Researcher: The surface this nanobody covers on its target, a GyrI-like domain-containing protein from Yersinia, spans helices, strands and loops, mixing aromatic side chains with charged ones.

The target sequence is: MKPKKILCSRKLVSGISVRTQNSEEFEPKTAKIGELWNTFFTRNLANNIPGRLADTPLVGVYSNYASDVNDYYDATAGVLVSGPNADFSCVVLHPGLYLVFEARGKMPEAIMEAWDGVWKYFEQHSEITRSYLSDYELYTGANEVQIYVGVED

The starting nanobody is: QVQLQESGGGLVQAGGSLRLSCAVSGSSNFVGSVDWYRQAPGKQRELVASLIFVGLADYADSVKGRFTITRDNAKNTVYLQMNSLKPEDTAVYYCHATIFPSFRNPESDEYWGQGTQVTVSS

Modelled complex:
């Protein structure tokens, strides 16, 4: 699969966040991203975050990397917003170049396949360097997701 | 140890309504989706509605606009509100869940409830 290369503008996401790493996320007892989304859904945050831009996708953001996914990073479940607020986390989607990977199908399998495609692509293309500024998932429908991976020029 | 318990089925006149419930218990793993399937006599089981972990829902064309899938914030329970019921909706309705440890550990398992009968009389 060949991802598309897109130049993105700065955007703001507001929601709830946790600090984690992939070793913690591999084990059910220490994994936090699932609980993050469960809380987002059960608190109805899609409808309760001030300043949400209308009719925009739900967003999962990975940011504030200590180095790469093998060390600590932030995961945020949220929505695109016009400005920050005091009650929820706010995270920047950094402007710049992104590779975009798409998946369609029944969730959660589709999002898992999309990330597998991301890992395989970067294993095969060592000439492309991830920026590790922000990466995000756009849930464009119940069976559609796009993954934006920040890259260096 | 994961259990899915359906309730709310029964007999209803055409044009009526029922609300099915599916309680999910016994899992420390991540619930990726909860779905309703149905199976009429002599037919294959079909997906009716799906509610995924981020809170988005999808519906079969045959029920769109009539059925609504929701989740109770205070309970680990998913509902299927079925309005404007037709005799064609007569089936056993099954709750289904896909559960996985996390995005970094993709080995998911599927779980099924025992089913609840919905009968719509003309």
């Amino acid at each position: 699969m060949k991802p598309k290369k897109i130049l993105c503008s700065r955007k703001l996401v507001s929601g709830i966040s946790v600090r984690t790493q992939n070793s913690e996320e591999f084990e059910p007892k220490t994994a936090k991203i699932g609980e993050l989304w469960n809380t987002f859904f059960t608190r109805n945050l899609a409808n309760n975050i001030p300043g949400r831009l209308a009719d925009t996708p739900l967003v999962g953001v990975y940011s504030n990397y200590a180095s790469d996914v093998n060390d600590y990073y932030d995961a945020t479940a949220g929505v695109l917003v016009s400005g920050p607020n005091a009650d929820f986390s706010c995270v920047v989607l950094h402007p710049g170049l992104y590779l975009v990977f798409e998946a369609r199908g029944k969730m959660p399998e589709a999002i898992m396949e999309a990330w597998d495609g991301v890992w395989k692509y970067f294993e095969q293309h060592s000439e492309i360097t991830r920026s590790y500024l922000s990466d995000y998932e756009l849930y464009t429908g119940a069976n559609e997701v796009q993954i934006y991976v920040g890259v260096e020029d | 140890q994961v259990q899915l318990q359906e309730s709310g089925g029964g007999l209803v006149q055409a044009g009526g309504s029922l609300r099915l419930s599916c309680a999910v218990s016994g899992s420390s793993n991540f619930v990726g989706s909860v779905d309703w399937y149905r199976q009429a006599p002599g037919k294959q089981r079909e997906l009716v509605a799906s509610l995924i972990f981020v809170g988005l829902a999808d519906y079969a064309d045959s029920v769109k606009g009539r059925f609504t899938i929701t989740r109770d914030n205070a309970k680990n329970t998913v509902y299927l509100q079925m309005n404007s019921l037709k005799p064609e909706d007569t089936a056993v309705y099954y709750c289904h869940a896909t559960i996985f440890p996390s995005f970094r550990n993709p080995e998911s398992d599927e779980y099924w409830g025992q089913g609840t009968q919905v009968t719509v009389s003309s």

Modeller: Every structure and outcome here is a computational prediction, and none comes from an assay. Numbering runs sequentially along each chain, rather than following an antibody scheme.

Researcher: What does the binder mutation D35S do?

Modeller: It is expected to hurt. D35, in CDR1, forms a salt bridge with target K106, whereas serine makes no steady contact. Binder S33 also loses its hydrogen bond to K106, suggesting that the acid helps hold that lysine in place. We keep the starting design.

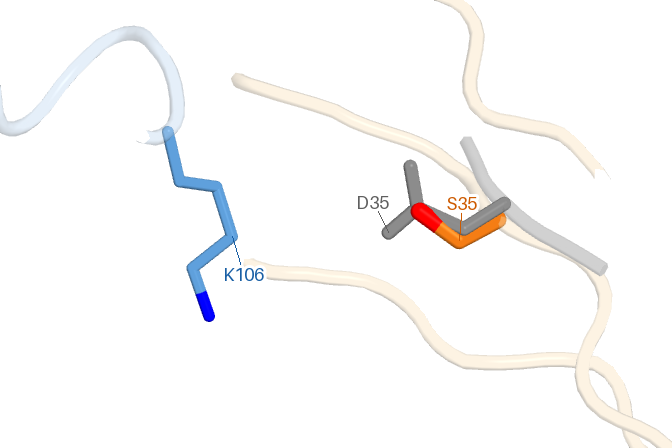
D35S beside target K106, with the old side chain gray, the new one orange and the target blue. Only one of the repeated predictions is pictured each time, with dashes for its possible hydrogen bonds; the description keeps to bonds found in a majority of the models.

Researcher: And F53R, in CDR2?

Modeller: The modelled interface deteriorates sharply, so we drop it. F53 rests against target W37 and Y139, and with arginine no binding pose is predicted with confidence. A flexible, charged side chain probably suits that aromatic patch poorly.

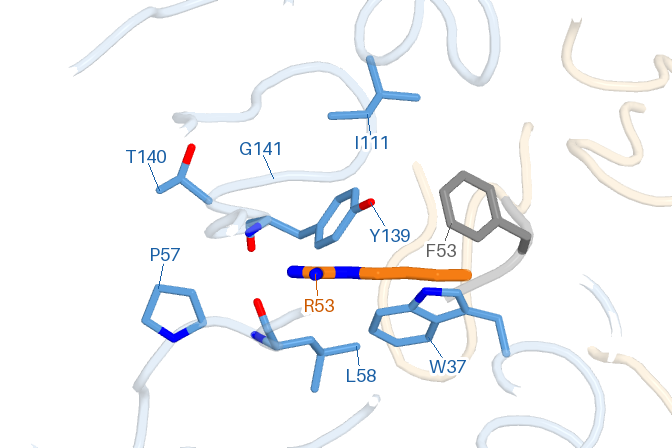
F53R overlaid on the earlier pose, with target residues including W37, L58 and Y139.

Researcher: How does S102D fare?

Modeller: It is far inferior by the score and is discarded. S102, in CDR3, hydrogen-bonds to the backbone of target E25. The variant has no reliable pose, perhaps because aspartate cannot donate that bond and brings negative charge near a glutamate.

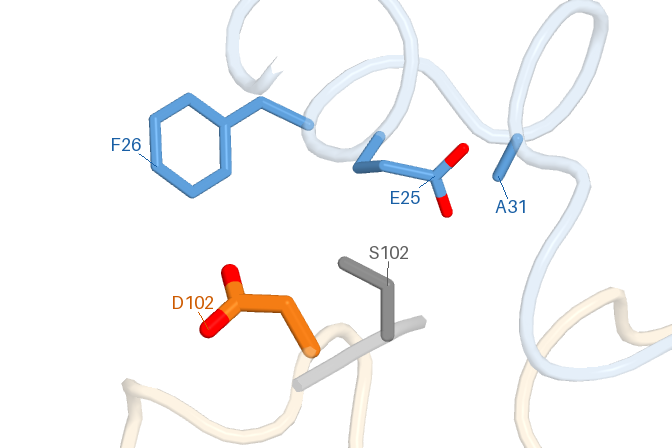
S102D with target E25, F26 and A31.

Researcher: What about F53Y?

Modeller: The modelled interface improves, making this the best design so far. Tyrosine keeps the packing on target W37 and Y139, reaches M107 and P108, and hydrogen-bonds to Y139. Keeping the ring while adding a hydroxyl plausibly explains the gain, though contacts also shift elsewhere.

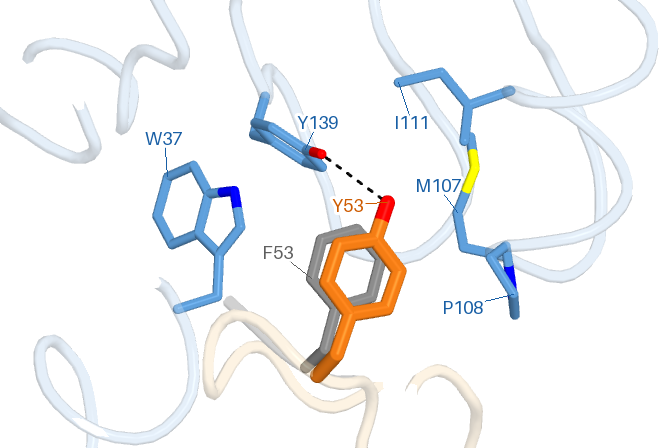
F53Y among target W37, M107, P108, I111 and Y139.

Researcher: With Y53 in place, what does G55D+F103V do?

Modeller: The pair is expected to hurt badly and is not kept. Binder G55, in CDR2, only grazes target F41, while F103, in CDR3, lies against target I33, G34, W37 and P108. No dependable pose emerges. Valine may leave a gap, or aspartate may not fit; this trial cannot separate them.

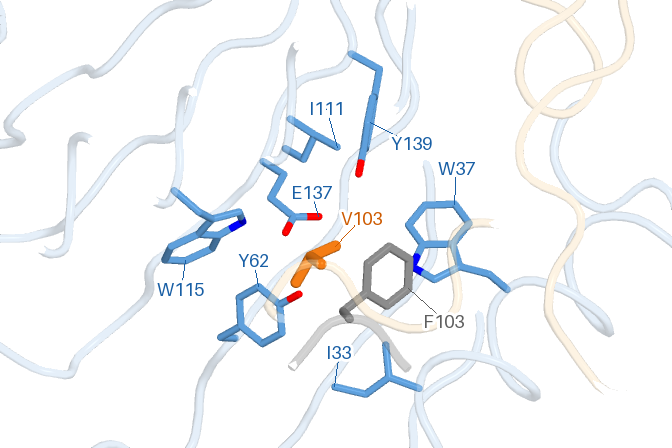
F103V with target residues including I33, W37, I111 and W115.

Researcher: And G55K alone?

Modeller: By the score it is far inferior, so glycine stays. The light touch on target F41 gives way to an uncertain pose. There may be little room here, or the loop may need a backbone shape that glycine adopts easily.

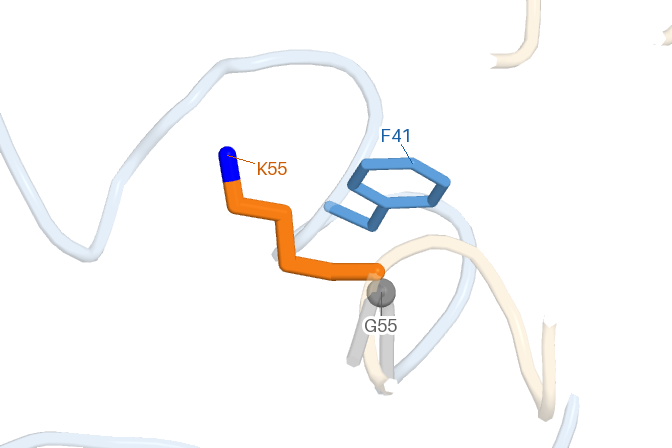
G55K overlaid on the earlier pose, beside target F41.

Researcher: What happens with Y53S+G55K?

Modeller: The modelled interface deteriorates severely, and we keep neither mutation. Serine removes the ring that lies against target W37 and Y139, and the binder cannot be placed confidently. Since G55K does that alone, the cost of Y53S is unknown.

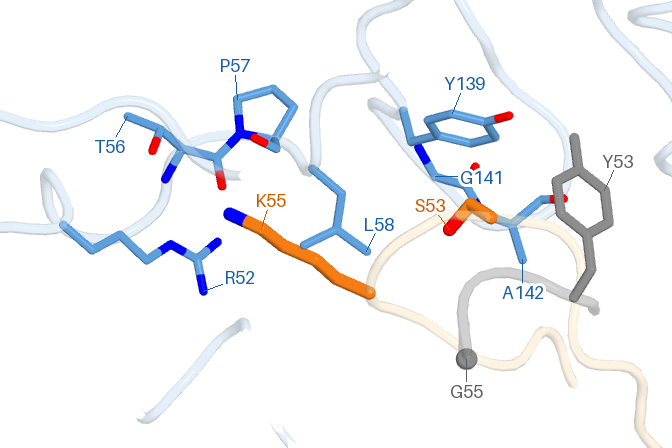
Y53S+G55K overlaid on the earlier pose, with target residues including L58, Y139, G141 and A142.

Researcher: How does P101F compare?

Modeller: It is about level by the score, so the best design so far stands. Phenylalanine sits against target P28, just as this CDR3 proline does. Contacts elsewhere are traded, and the larger ring brings no evident advantage.

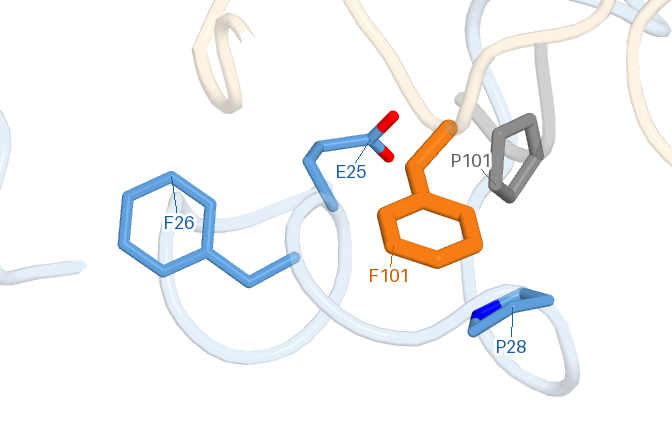
P101F near target E25, F26 and P28.

Researcher: What does D35K do?

Modeller: It is expected to hurt greatly, and D35 stays. The salt bridge partner of target K106 becomes another positive charge, and no convincing pose remains. Together with D35S, this suggests that losing the attraction is costly and introducing repulsion costlier.

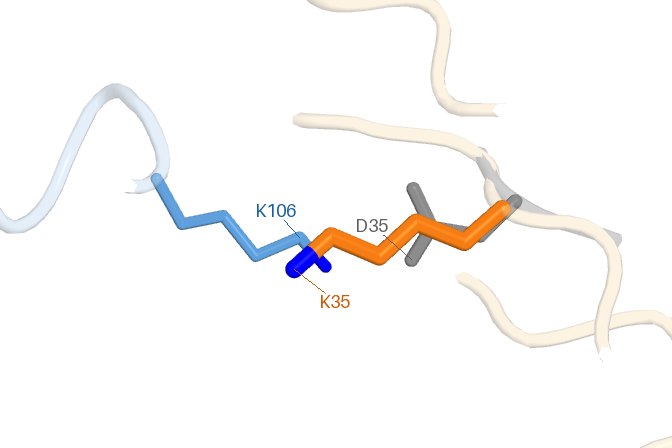
D35K overlaid on the earlier pose, beside target K106.

Researcher: And G55E?

Modeller: The result is far inferior by the score and is set aside. Again, replacing the glycine beside target F41 leaves no trustworthy pose. Both charge signs fare badly, which points toward crowding, loop shape or intolerance of any charge.

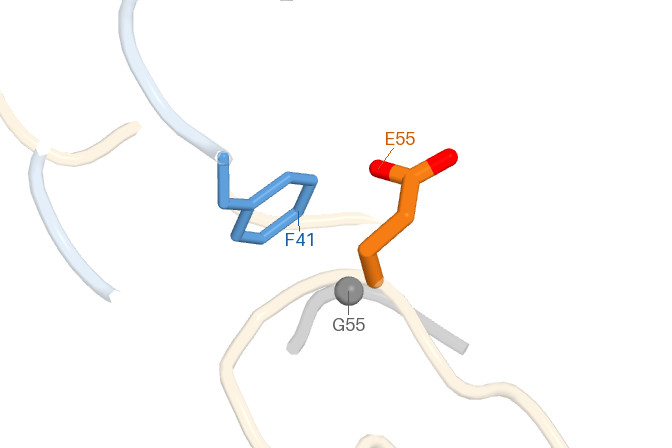
G55E overlaid on the earlier pose, beside target F41.

Researcher: What about T98E+P101K, both in CDR3?

Modeller: Together they are expected to help, and both join the best design so far. T98 only brushes target K106 and E109, and its replacement puts a like charge near E109. K101 has less contact with target P28 than proline does, while binder L56 regains contact with target Y139. These changes do not readily explain the gain, and neither mutation can be credited alone.

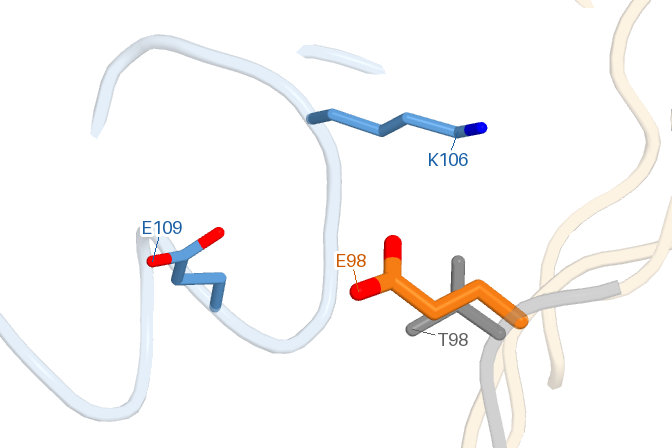
T98E with target K106 and E109.

Researcher: On that background, how does N29F do?

Modeller: The modelled interface holds roughly steady, so we retain N29. This CDR1 asparagine hardly meets target E35, whereas phenylalanine lies against target G34 and E35. Added contact need not improve a prediction, perhaps because a glycine and a glutamate offer a ring little burial.

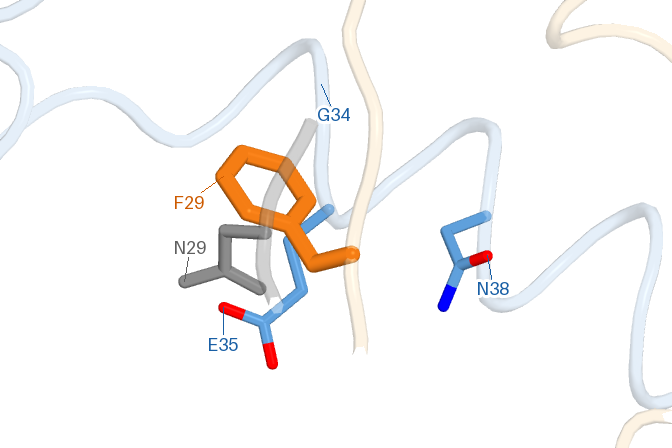
N29F with target G34, E35 and N38.

Researcher: And V34M in the binder?

Modeller: It is superior by the score and becomes the best design so far. Neither valine nor methionine at this CDR1 position contacts the target steadily. However, binder F30 now settles against target G34, P108 and M112, while a few contacts elsewhere disappear. The effect is probably indirect, with methionine changing how the loop sits.

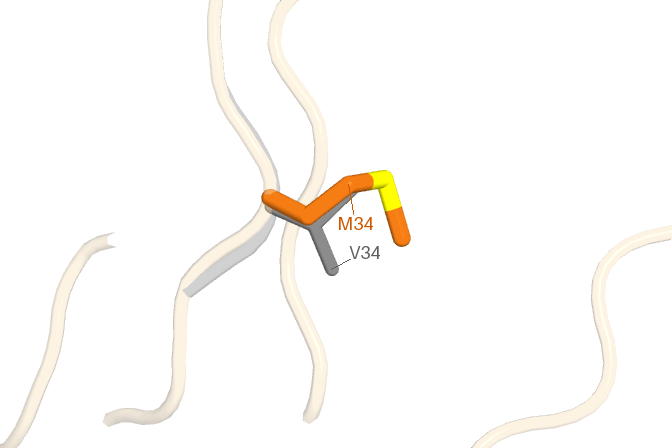
V34M, with no target residue close enough to be drawn.

Researcher: With M34 included, what does L56G do?

Modeller: The modelled interface deteriorates greatly, so leucine stays. L56, in CDR2, nestles against target L58, G141 and A142, and glycine holds none of them. Despite new hydrogen bonds elsewhere, binder L51 leaves target F41, and the bonds from binder Y53 to target Y139 and from binder R71 to target N38 vanish. Leucine seems to brace this region.

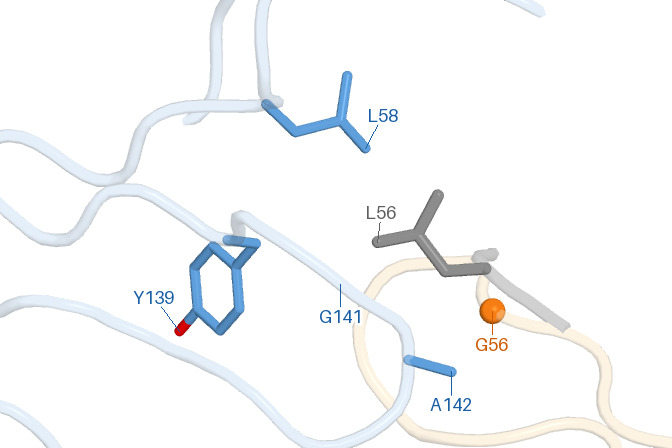
L56G with target L58, Y139, G141 and A142.

Researcher: What about Y53R+R104G?

Modeller: That combination is expected to hurt severely and is dropped. It removes the ring beside target W37 and Y139, along with a CDR3 arginine that lies against target E25 and W119 and hydrogen-bonds to target Y73. The pose becomes uncertain. Given F53R, arginine at 53 could suffice, so the effect of R104G is unresolved.

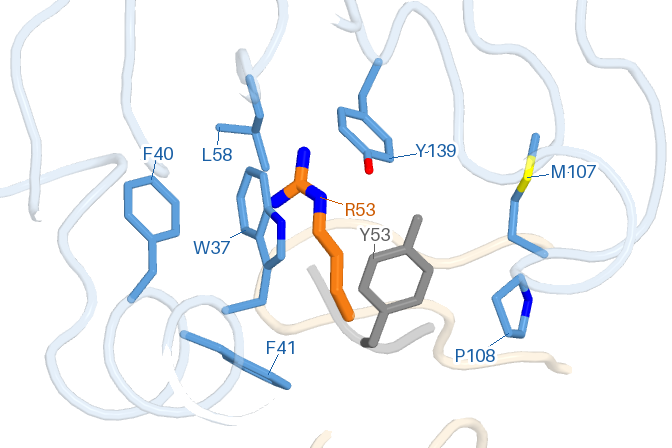
Y53R overlaid on the earlier pose, with target residues including W37, M107, P108 and Y139.

Researcher: Which design comes out best overall?

Modeller: The one carrying V34M+F53Y+T98E+P101K. It is far superior to the start by the score, and its interface is predicted with confidence.

Its sequence is: QVQLQESGGGLVQAGGSLRLSCAVSGSSNFVGSMDWYRQAPGKQRELVASLIYVGLADYADSVKGRFTITRDNAKNTVYLQMNSLKPEDTAVYYCHAEIFKSFRNPESDEYWGQGTQVTVSS

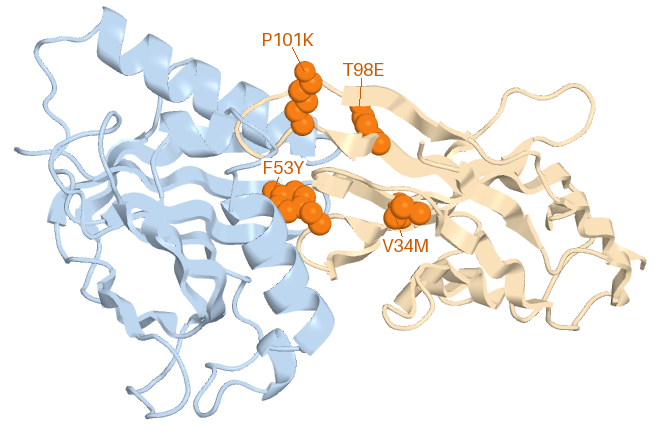
The final complex, with the target pale blue, the binder pale orange and side chains that differ from the start as orange spheres.

Researcher: So what does this target want from a binder?

Modeller: The predictions favor an aromatic ring at binder position 53, preferably tyrosine, against target W37 and Y139, and an acid at 35 facing target K106. They favor glycine at 55, leucine's hydrophobic bulk at 56, and serine at 102 bonding to the target backbone. Methionine at 34 appears to help indirectly, while E98 and K101 are supported only as a pair.

Binder F30, F100, F103 and R104 also carry the modelled interface, though none is tested alone. The predictions argue against arginine at 53, serine or lysine at 35, charged side chains at 55, glycine at 56 and aspartate at 102. Adding phenylalanine at 29 or 101 offers no clear predicted gain.